# Tuning a minibinder against a DUF3277 protein

The target is a DUF3277 domain-containing protein from Enterobacteriaceae. Its binding site is a surface of beta strands bordered by loops, which a 68-residue minibinder meets with its first and third helices.

Target sequence: MGTYSFMDVTASLVGPTGVIDLGAGSANGDAGIKVEMAGPKNTMTVGIDGEVMHNLSPAKNGSITVTLMKTSPVNKKLMQAYNAQTLSSAMWGRNTIVVRNTSSGDLVSASGVAFSQLPANSNGKDAGTMDWKFDCGKIDQQLGEF

Starting binder: SDFIEYILKNIIKEVENFLPKGTDKKDVDELLSKLREVMKSGKSKEEKLDEVLEIINEFYEEQAEKNQ

Predicted starting complex, target first:
């Protein structure tokens, strides 16, 4: 029997402006941390005579979204990193994100990481969340077992 | 395993390539020495990853204090 808990999820943003913890303890929102590949790995071509060709994409780019409660103190750290990194193209796209589930052994490494855009900052009836989206030049993943 | 080692090498390489401008050579040498010591240790690769991240975080915190 396997058990999942977000309390076992660790995540670190390592970049030219420092290290920021994004995992459990960061006042994460319900959506937590999402890792997505940008496009398909395979494209299949079928010739008019029925012969098949597979096209293996070399791309490993994707995105990571970290959802934080609006009250999370990590939002300030991320804003400061964003602001500092926008000041020089030499700093842009130079972050690494490592996401780990210590219970399963799941491990994600993203390199060539840039902030995609600042999250929406809403002041409505409920505080809501802030979704920090990162564009990743290369994502490598290994899954474990619960 | 090999995947964690790959991650460790990539992290260290990026940190070496992008230390803050004006970083004191003594501080750079100390950082790299600590990282080499962890990588040569008999600790598990998971423990090495935790320690490498902690060492890098402490380094950046120390650099921030110096720059006010």

In the binder's first helix, Phe3, Ile4 and Ile7 gather around target Leu107. In its third helix, Leu49 and Asp50 meet target Arg100, while Ile56 and Asn57 rest against target Val19. All structures and binding effects here are computed predictions, so experiments might show something different.

Each trial starts from the best design so far and is compared with it.

## Trial 1: I4M and Y60F

Would I4M with Y60F hurt the binder's grip? No, the pair is predicted to improve it. Binder Met4 keeps isoleucine's contact with target Leu107. Phe60, lacking tyrosine's hydroxyl, shifts along a target loop from Thr17 and Gly18 to Pro16 and Gly18, and binder Leu53 gains contact with target Ser12. A plain aromatic ring may suit the nonpolar proline, although either substitution could be responsible. Both carry forward.

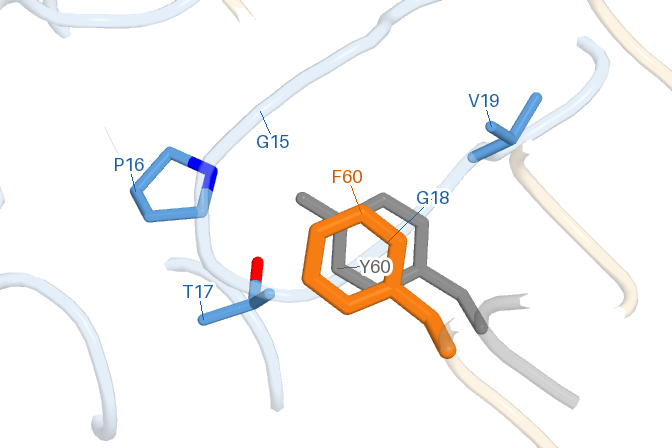
Y60F beside target residues Gly15 to Val19, with the old side chain gray, the new one orange and the target's residues blue. Only one of the repeated predictions is pictured each time, with dashes for its possible hydrogen bonds; the discussion ignores those that don't recur across predictions.

## Trial 2: N10L

Does N10L help, hurt or make little difference? It is predicted to be neutral. In the first helix, Asn10 has no consistent partner, whereas leucine reaches target Ser111. Meanwhile, binder Tyr6 loses its hydrogen bond to target Lys138, which may cancel the gain. The substitution is set aside.

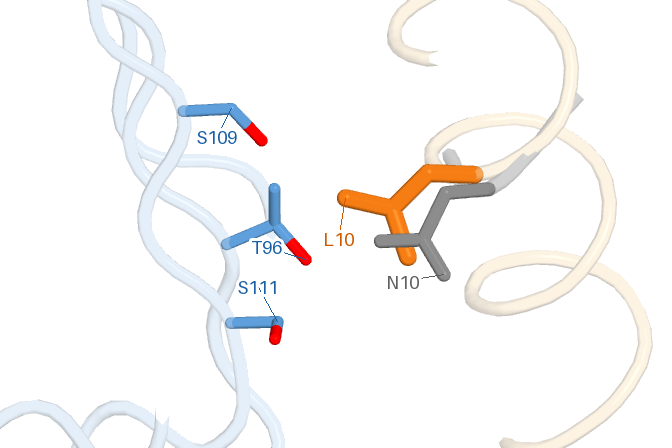
N10L with target Thr96, Ser109 and Ser111.

## Trial 3: I7V and F60W

What verdict describes the predicted effect of I7V with F60W? Decline. The smaller Val7 still touches target Leu107 and Ser109, while the bulkier Trp60 keeps target Gly18 but loses Pro16. A new backbone hydrogen bond between binder Glu46 and target Arg100 apparently does not compensate. Either size change could impair the fit, and neither is kept.

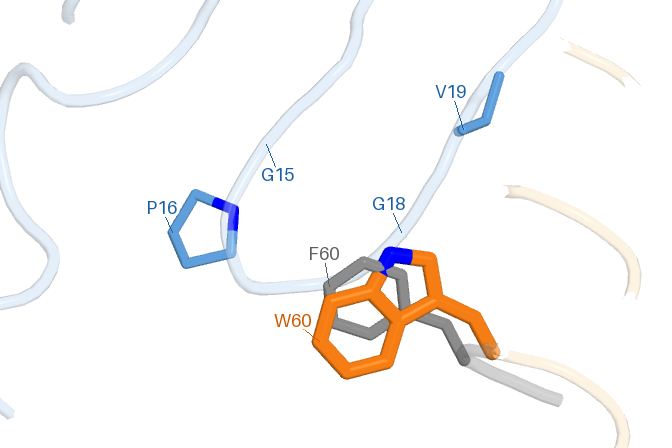
F60W with target Gly15, Pro16, Gly18 and Val19.

## Trial 4: I56F

Does binding rise after I56F? No, it is predicted to fall sharply. Ile56 sits against target Val19, but phenylalanine only grazes that residue and target Val14. Binder Phe60 also loses target Pro16. The large, rigid ring probably fits poorly between helix and strands, so Ile56 stays.

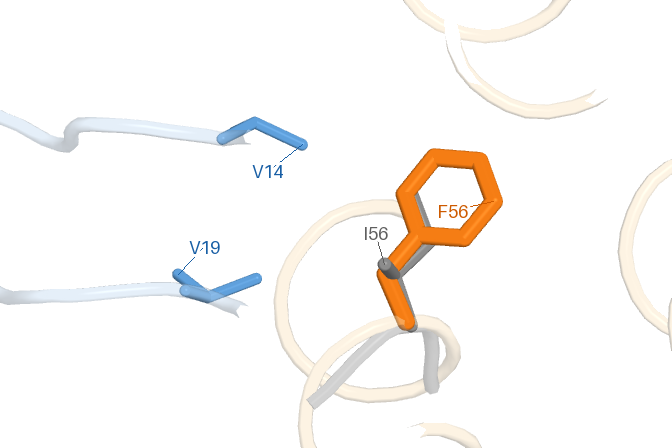
I56F with target Val14 and Val19.

## Trial 5: I56L

Does the I56L variant hold the target more tightly? Seemingly not; its modelled grip stays similar. Like phenylalanine, leucine only brushes target Val14 and Val19, and binder Phe60 again loses target Pro16. These contact changes therefore cannot explain the previous trial's steep drop, for which side-chain bulk is a likelier cause. Ile56 remains.

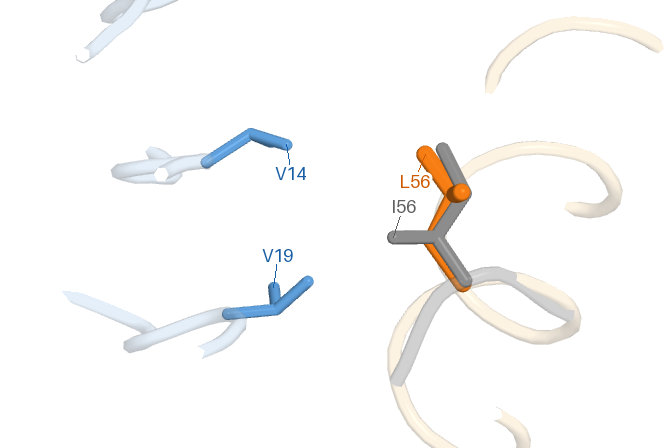
I56L beside target Val14 and Val19.

## Trial 6: I7R

Would I7R hurt the grip? Yes, it is expected to weaken binding greatly. Ile7 lies against target Leu107 and Ser109, whereas the arginine variant cannot be placed reliably on the target. A long, charged side chain is probably hard to bury here. The binder keeps Ile7.

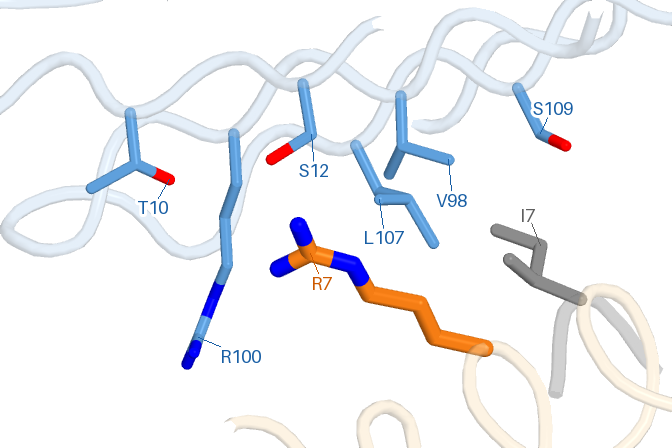
I7R with target Thr10, Ser12, Val98, Arg100, Leu107 and Ser109.

## Trial 7: M4V and E46G

Is M4V with E46G helpful, harmful or neutral? Neutral, by prediction. The shorter Val4 retains little of methionine's contact with target Leu107. In the third helix, Glu46 hardly meets target Arg100, while Gly46 forms a backbone hydrogen bond with it. Binder Phe60 loses target Pro16. Gains and losses may balance, and neither substitution is adopted.

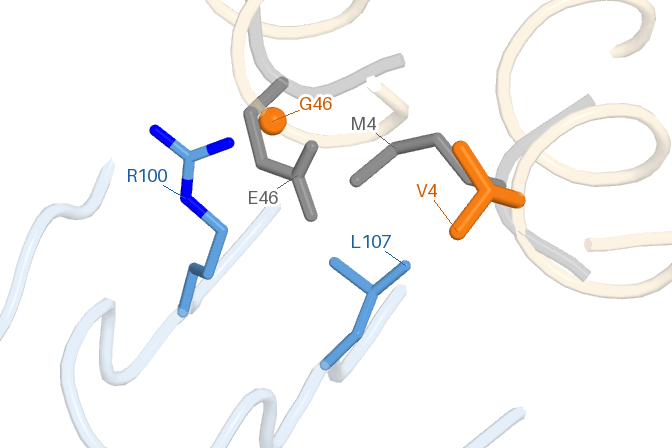
M4V and E46G with target Arg100 and Leu107.

## Trial 8: F3Q

What does F3Q do to predicted binding? Decline, and a large one. Phe3 spreads its ring across target Leu107, Asp140, Gln141 and Gln142. Glutamine loses the leucine and only skims the others, and binder Tyr6 loses its hydrogen bond to target Asp140. The broad ring appears to anchor this end of the first helix, even among polar neighbours. Phe3 stays.

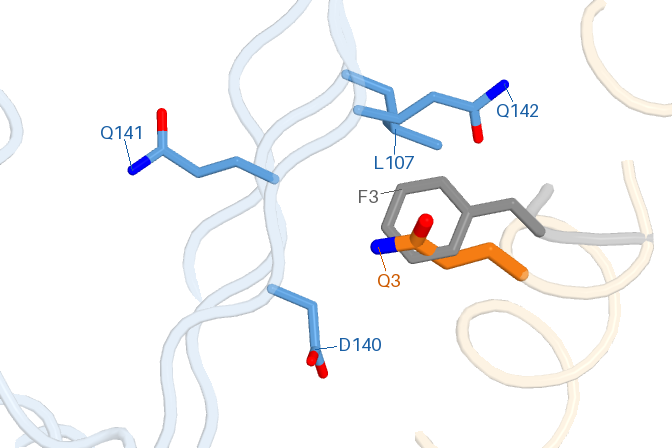
F3Q with target Leu107, Asp140, Gln141 and Gln142.

## Trial 9: F18M and F60Y

Does binding rise with F18M and F60Y? No, computed binding falls. Met18, in the first helix, touches target Gly15, Pro16 and Arg94 just as phenylalanine does. Tyr60 keeps target Pro16 and Gly18 and adds a hydrogen bond to the backbone of target Gly15. The contacts do not explain the decline, though a new hydrogen bond need not help when its partners must give up water. Neither substitution is kept.

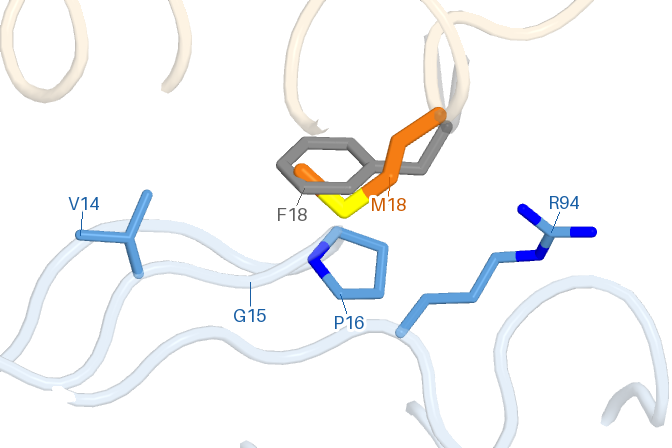
F18M with target Val14, Gly15, Pro16 and Arg94.

## Trial 10: I7R and L49V

Do I7R and L49V together tighten the hold? Seemingly not; the predicted grip loosens drastically. Beforehand, Ile7 meets target Leu107 and Ser109, and Leu49 leans on target Arg100. Afterwards, no dependable bound arrangement emerges. Because I7R alone has the same effect, this says little about L49V except that it offers no rescue. Both are dropped.

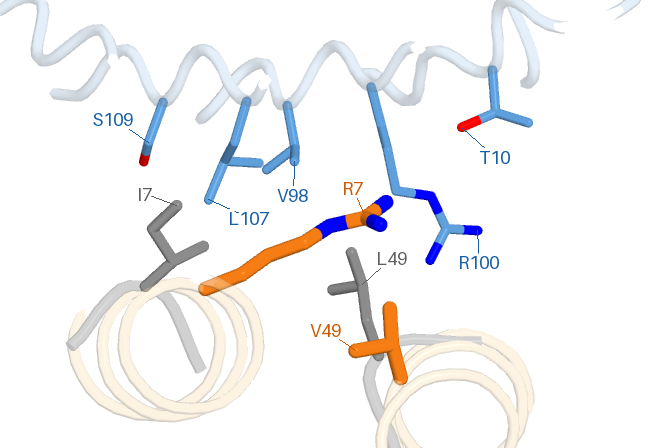
I7R and L49V with target Thr10, Val98, Arg100, Leu107 and Ser109.

## Trial 11: N57K

Would N57K hurt the binder's hold? No, it is predicted to strengthen it. Lysine preserves asparagine's contact with target Val19 and adds a salt bridge to target Asp21, although binder Phe18 loses target Arg94. Lysine seems well matched here, since its hydrocarbon stem can cover the valine while its positive tip reaches the aspartate. N57K joins the best design so far.

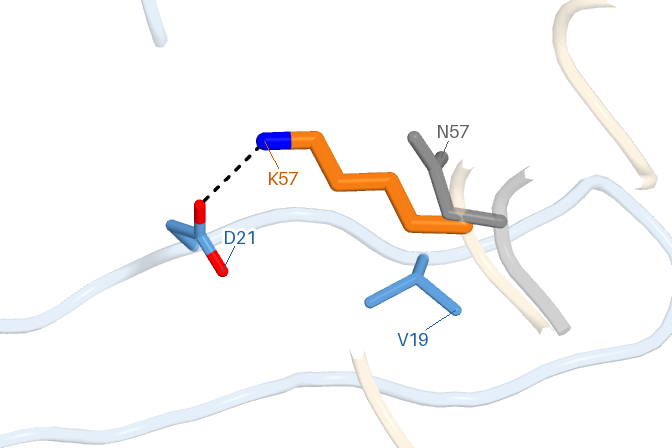
N57K with target Val19 and Asp21.

## Trial 12: F18N and F60Y

Does F18N with F60Y help, hurt or leave things level? It hurts predicted binding. Binder residue 18 leaves target Gly15 and Pro16 for Arg94, touching it and hydrogen bonding to its backbone. Tyr60 again bonds to the backbone of target Gly15 but loses target Thr17, and binder Ile11 gains target Val98. Tyr60 is on the weaker side of the comparison here and in trials 1 and 9, making it a suspect, though it is not tested alone. The pair is discarded.

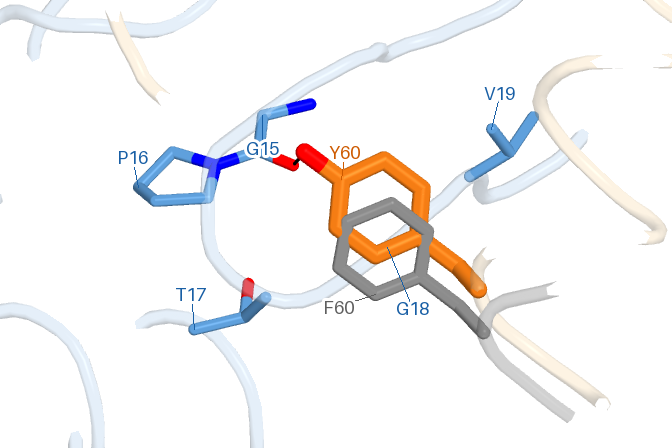
F60Y beside target residues Gly15 to Val19.

## Trial 13: F18N and E46N

Which word sums up the predicted effect of F18N with E46N? Improvement. Asn18 again trades target Gly15 and Pro16 for Arg94. Where Glu46 scarcely reaches target Arg100, Asn46 engages it through both backbone and side-chain hydrogen bonding. A short, neutral group that is well placed may serve better than an opposite charge that is not. Since F18N also appears in trial 12, the different outcome points to gaining Asn46, keeping Phe60, or both. F18N and E46N carry forward.

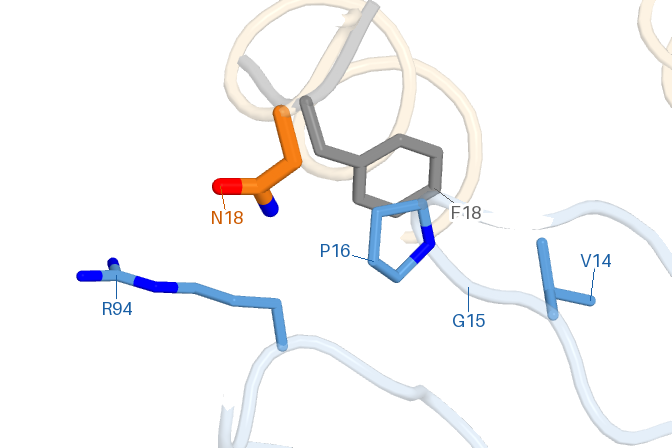
F18N with target Val14, Gly15, Pro16 and Arg94.

## Trial 14: L49W and L53V

Does binding increase after L49W and L53V? No, it is predicted to drop steeply. Trp49 keeps leucine's contact with target Arg100 and extends to Val98 and Leu107. However, Leu53's contact with target Ser12 fades with valine, binder Ile7 loses target Val98, and binder Phe60 loses target Pro16. Tryptophan may crowd its neighbours, or valine may leave a gap beneath the third helix. Both leucines stay.

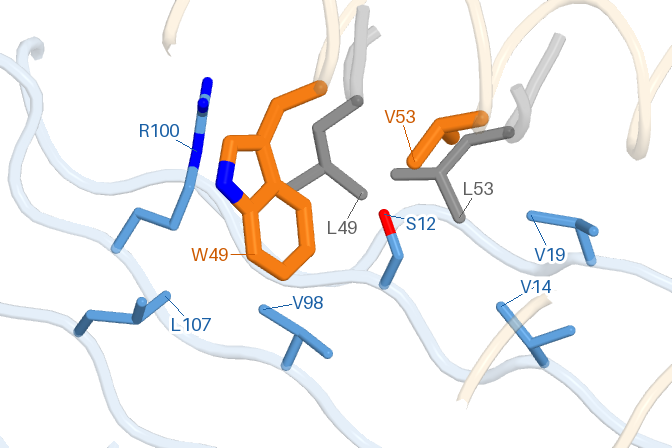
L49W and L53V with target Ser12, Val14, Val19, Val98, Arg100 and Leu107.

## Trial 15: I7T and N10L

Does the variant with I7T and N10L hold on more tightly? Seemingly yes, according to the prediction. Thr7 keeps target Val98 and Ser109 but gives up Leu107. Leu10 settles against target Ser111, which asparagine only grazes. Threonine is branched like isoleucine, and its hydroxyl may suit the nearby serine. N10L alone is neutral in an earlier design, so the gain may come from Thr7 or depend on the combination. Both are kept.

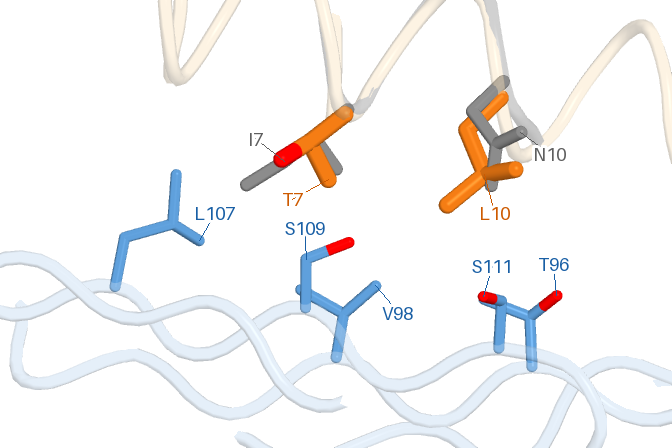
I7T and N10L with target Thr96, Val98, Leu107, Ser109 and Ser111.

## Trial 16: K57P

Would K57P hurt the grip? Yes, modelled binding weakens severely. Proline still touches target Val19, but the salt bridge to target Asp21 disappears. Proline also lacks the backbone hydrogen that helical bonding needs, so it may distort the third helix. Lys57 stays.

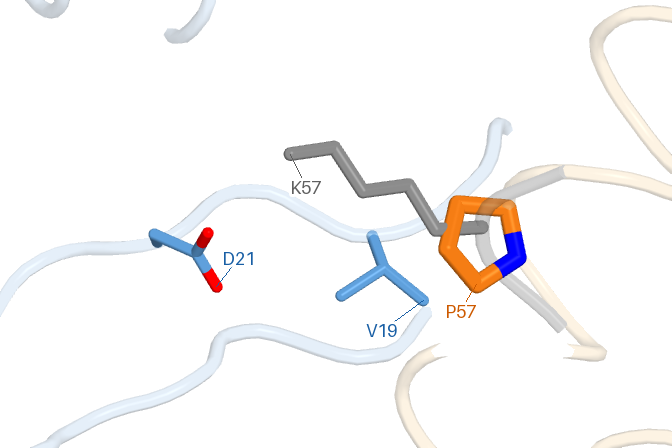
K57P with target Val19 and Asp21.

## Trial 17: E14T and K45L

How does E14T with K45L rate: helpful, harmful or neutral? The prediction is neutral. In the first helix, Glu14 only skims target Thr96, whereas Thr14 hydrogen bonds to it and nestles against both it and target Val14. Binder position 45 has no lasting contact either way. Binder Leu10, Ile11 and Asn18 gain target Thr96, Val14 and Pro16 respectively, while binder Phe60 loses that proline. The added contacts bring no clear benefit, and the pair is left out.

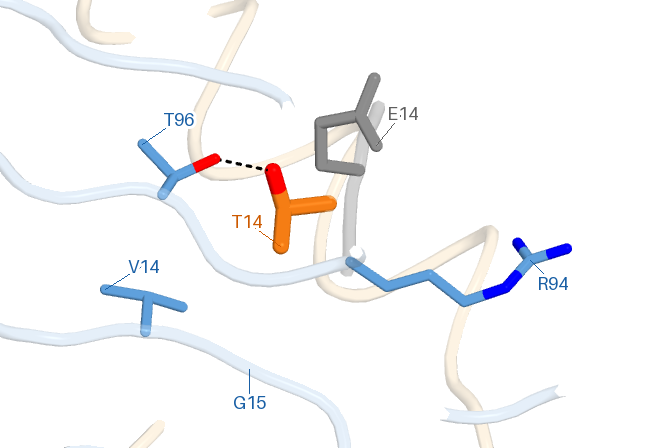
E14T with target Val14, Gly15, Arg94 and Thr96.

## Trial 18: E14T and N17Q

What change in binding is expected from E14T with N17Q? None, more or less. Thr14 makes the same contacts with target Val14 and Thr96, and binder position 17 has no regular partner before or after. Binder Thr7 gains target Leu107 and a hydrogen bond to target Ser109, while binder Leu10 gains target Thr96. The contacts leave the flat result unexplained, and neither substitution is adopted.

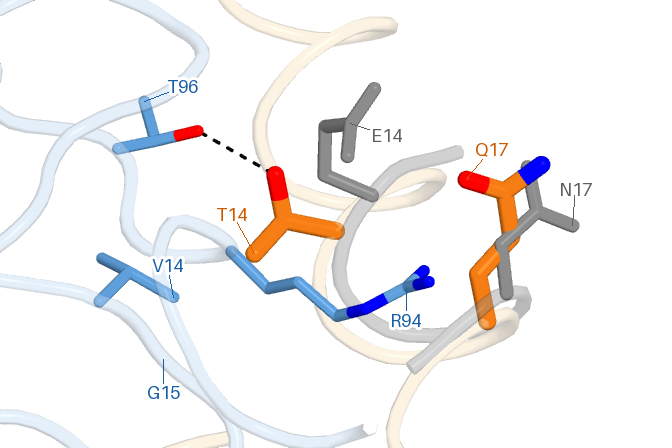
E14T and N17Q with target Val14, Gly15, Arg94 and Thr96.

## The final design

The best design overall comes from trial 15 and carries I4M, I7T, N10L, F18N, E46N, N57K and Y60F. It is predicted to bind far better than the starting design, and its interface is modelled with confidence.

Final binder: SDFMEYTLKLIIKEVENNLPKGTDKKDVDELLSKLREVMKSGKSKNEKLDEVLEIIKEFFEEQAEKNQ

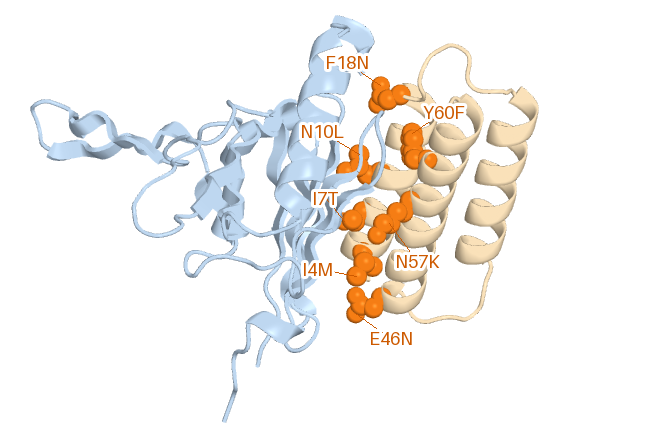
The whole final complex, with the target pale blue, the binder pale orange and the side chains that differ from the start as orange spheres.

## What this target wants from a binder

On the binder's first helix, the predictions favor an aromatic Phe3 over target Leu107 and Asp140 to Gln142, with a nonpolar residue such as Met4 alongside. Position 7 suits a compact, uncharged side chain against target Val98 and Ser109, with threonine doing well when paired with Leu10. Position 18 need not be aromatic, since asparagine can sit beside target Arg94.

On the third helix, they favor surrounding target Arg100 with hydrogen bonds from Asn46, nonpolar contact from Leu49 and a salt bridge from Asp50. Medium-sized aliphatic residues suit positions 53 and 56, near target Ser12 and Val19. Lys57, reaching target Asp21, is the one gain traced to a single substitution, and phenylalanine appears the best ring tried at position 60 for the target's Pro16 to Gly18 loop.

The predictions argue against glutamine at binder position 3, arginine at 7, phenylalanine at 56, proline at 57, and Trp49 combined with Val53. They favor side chains of fitting size and chemistry over simply adding contacts.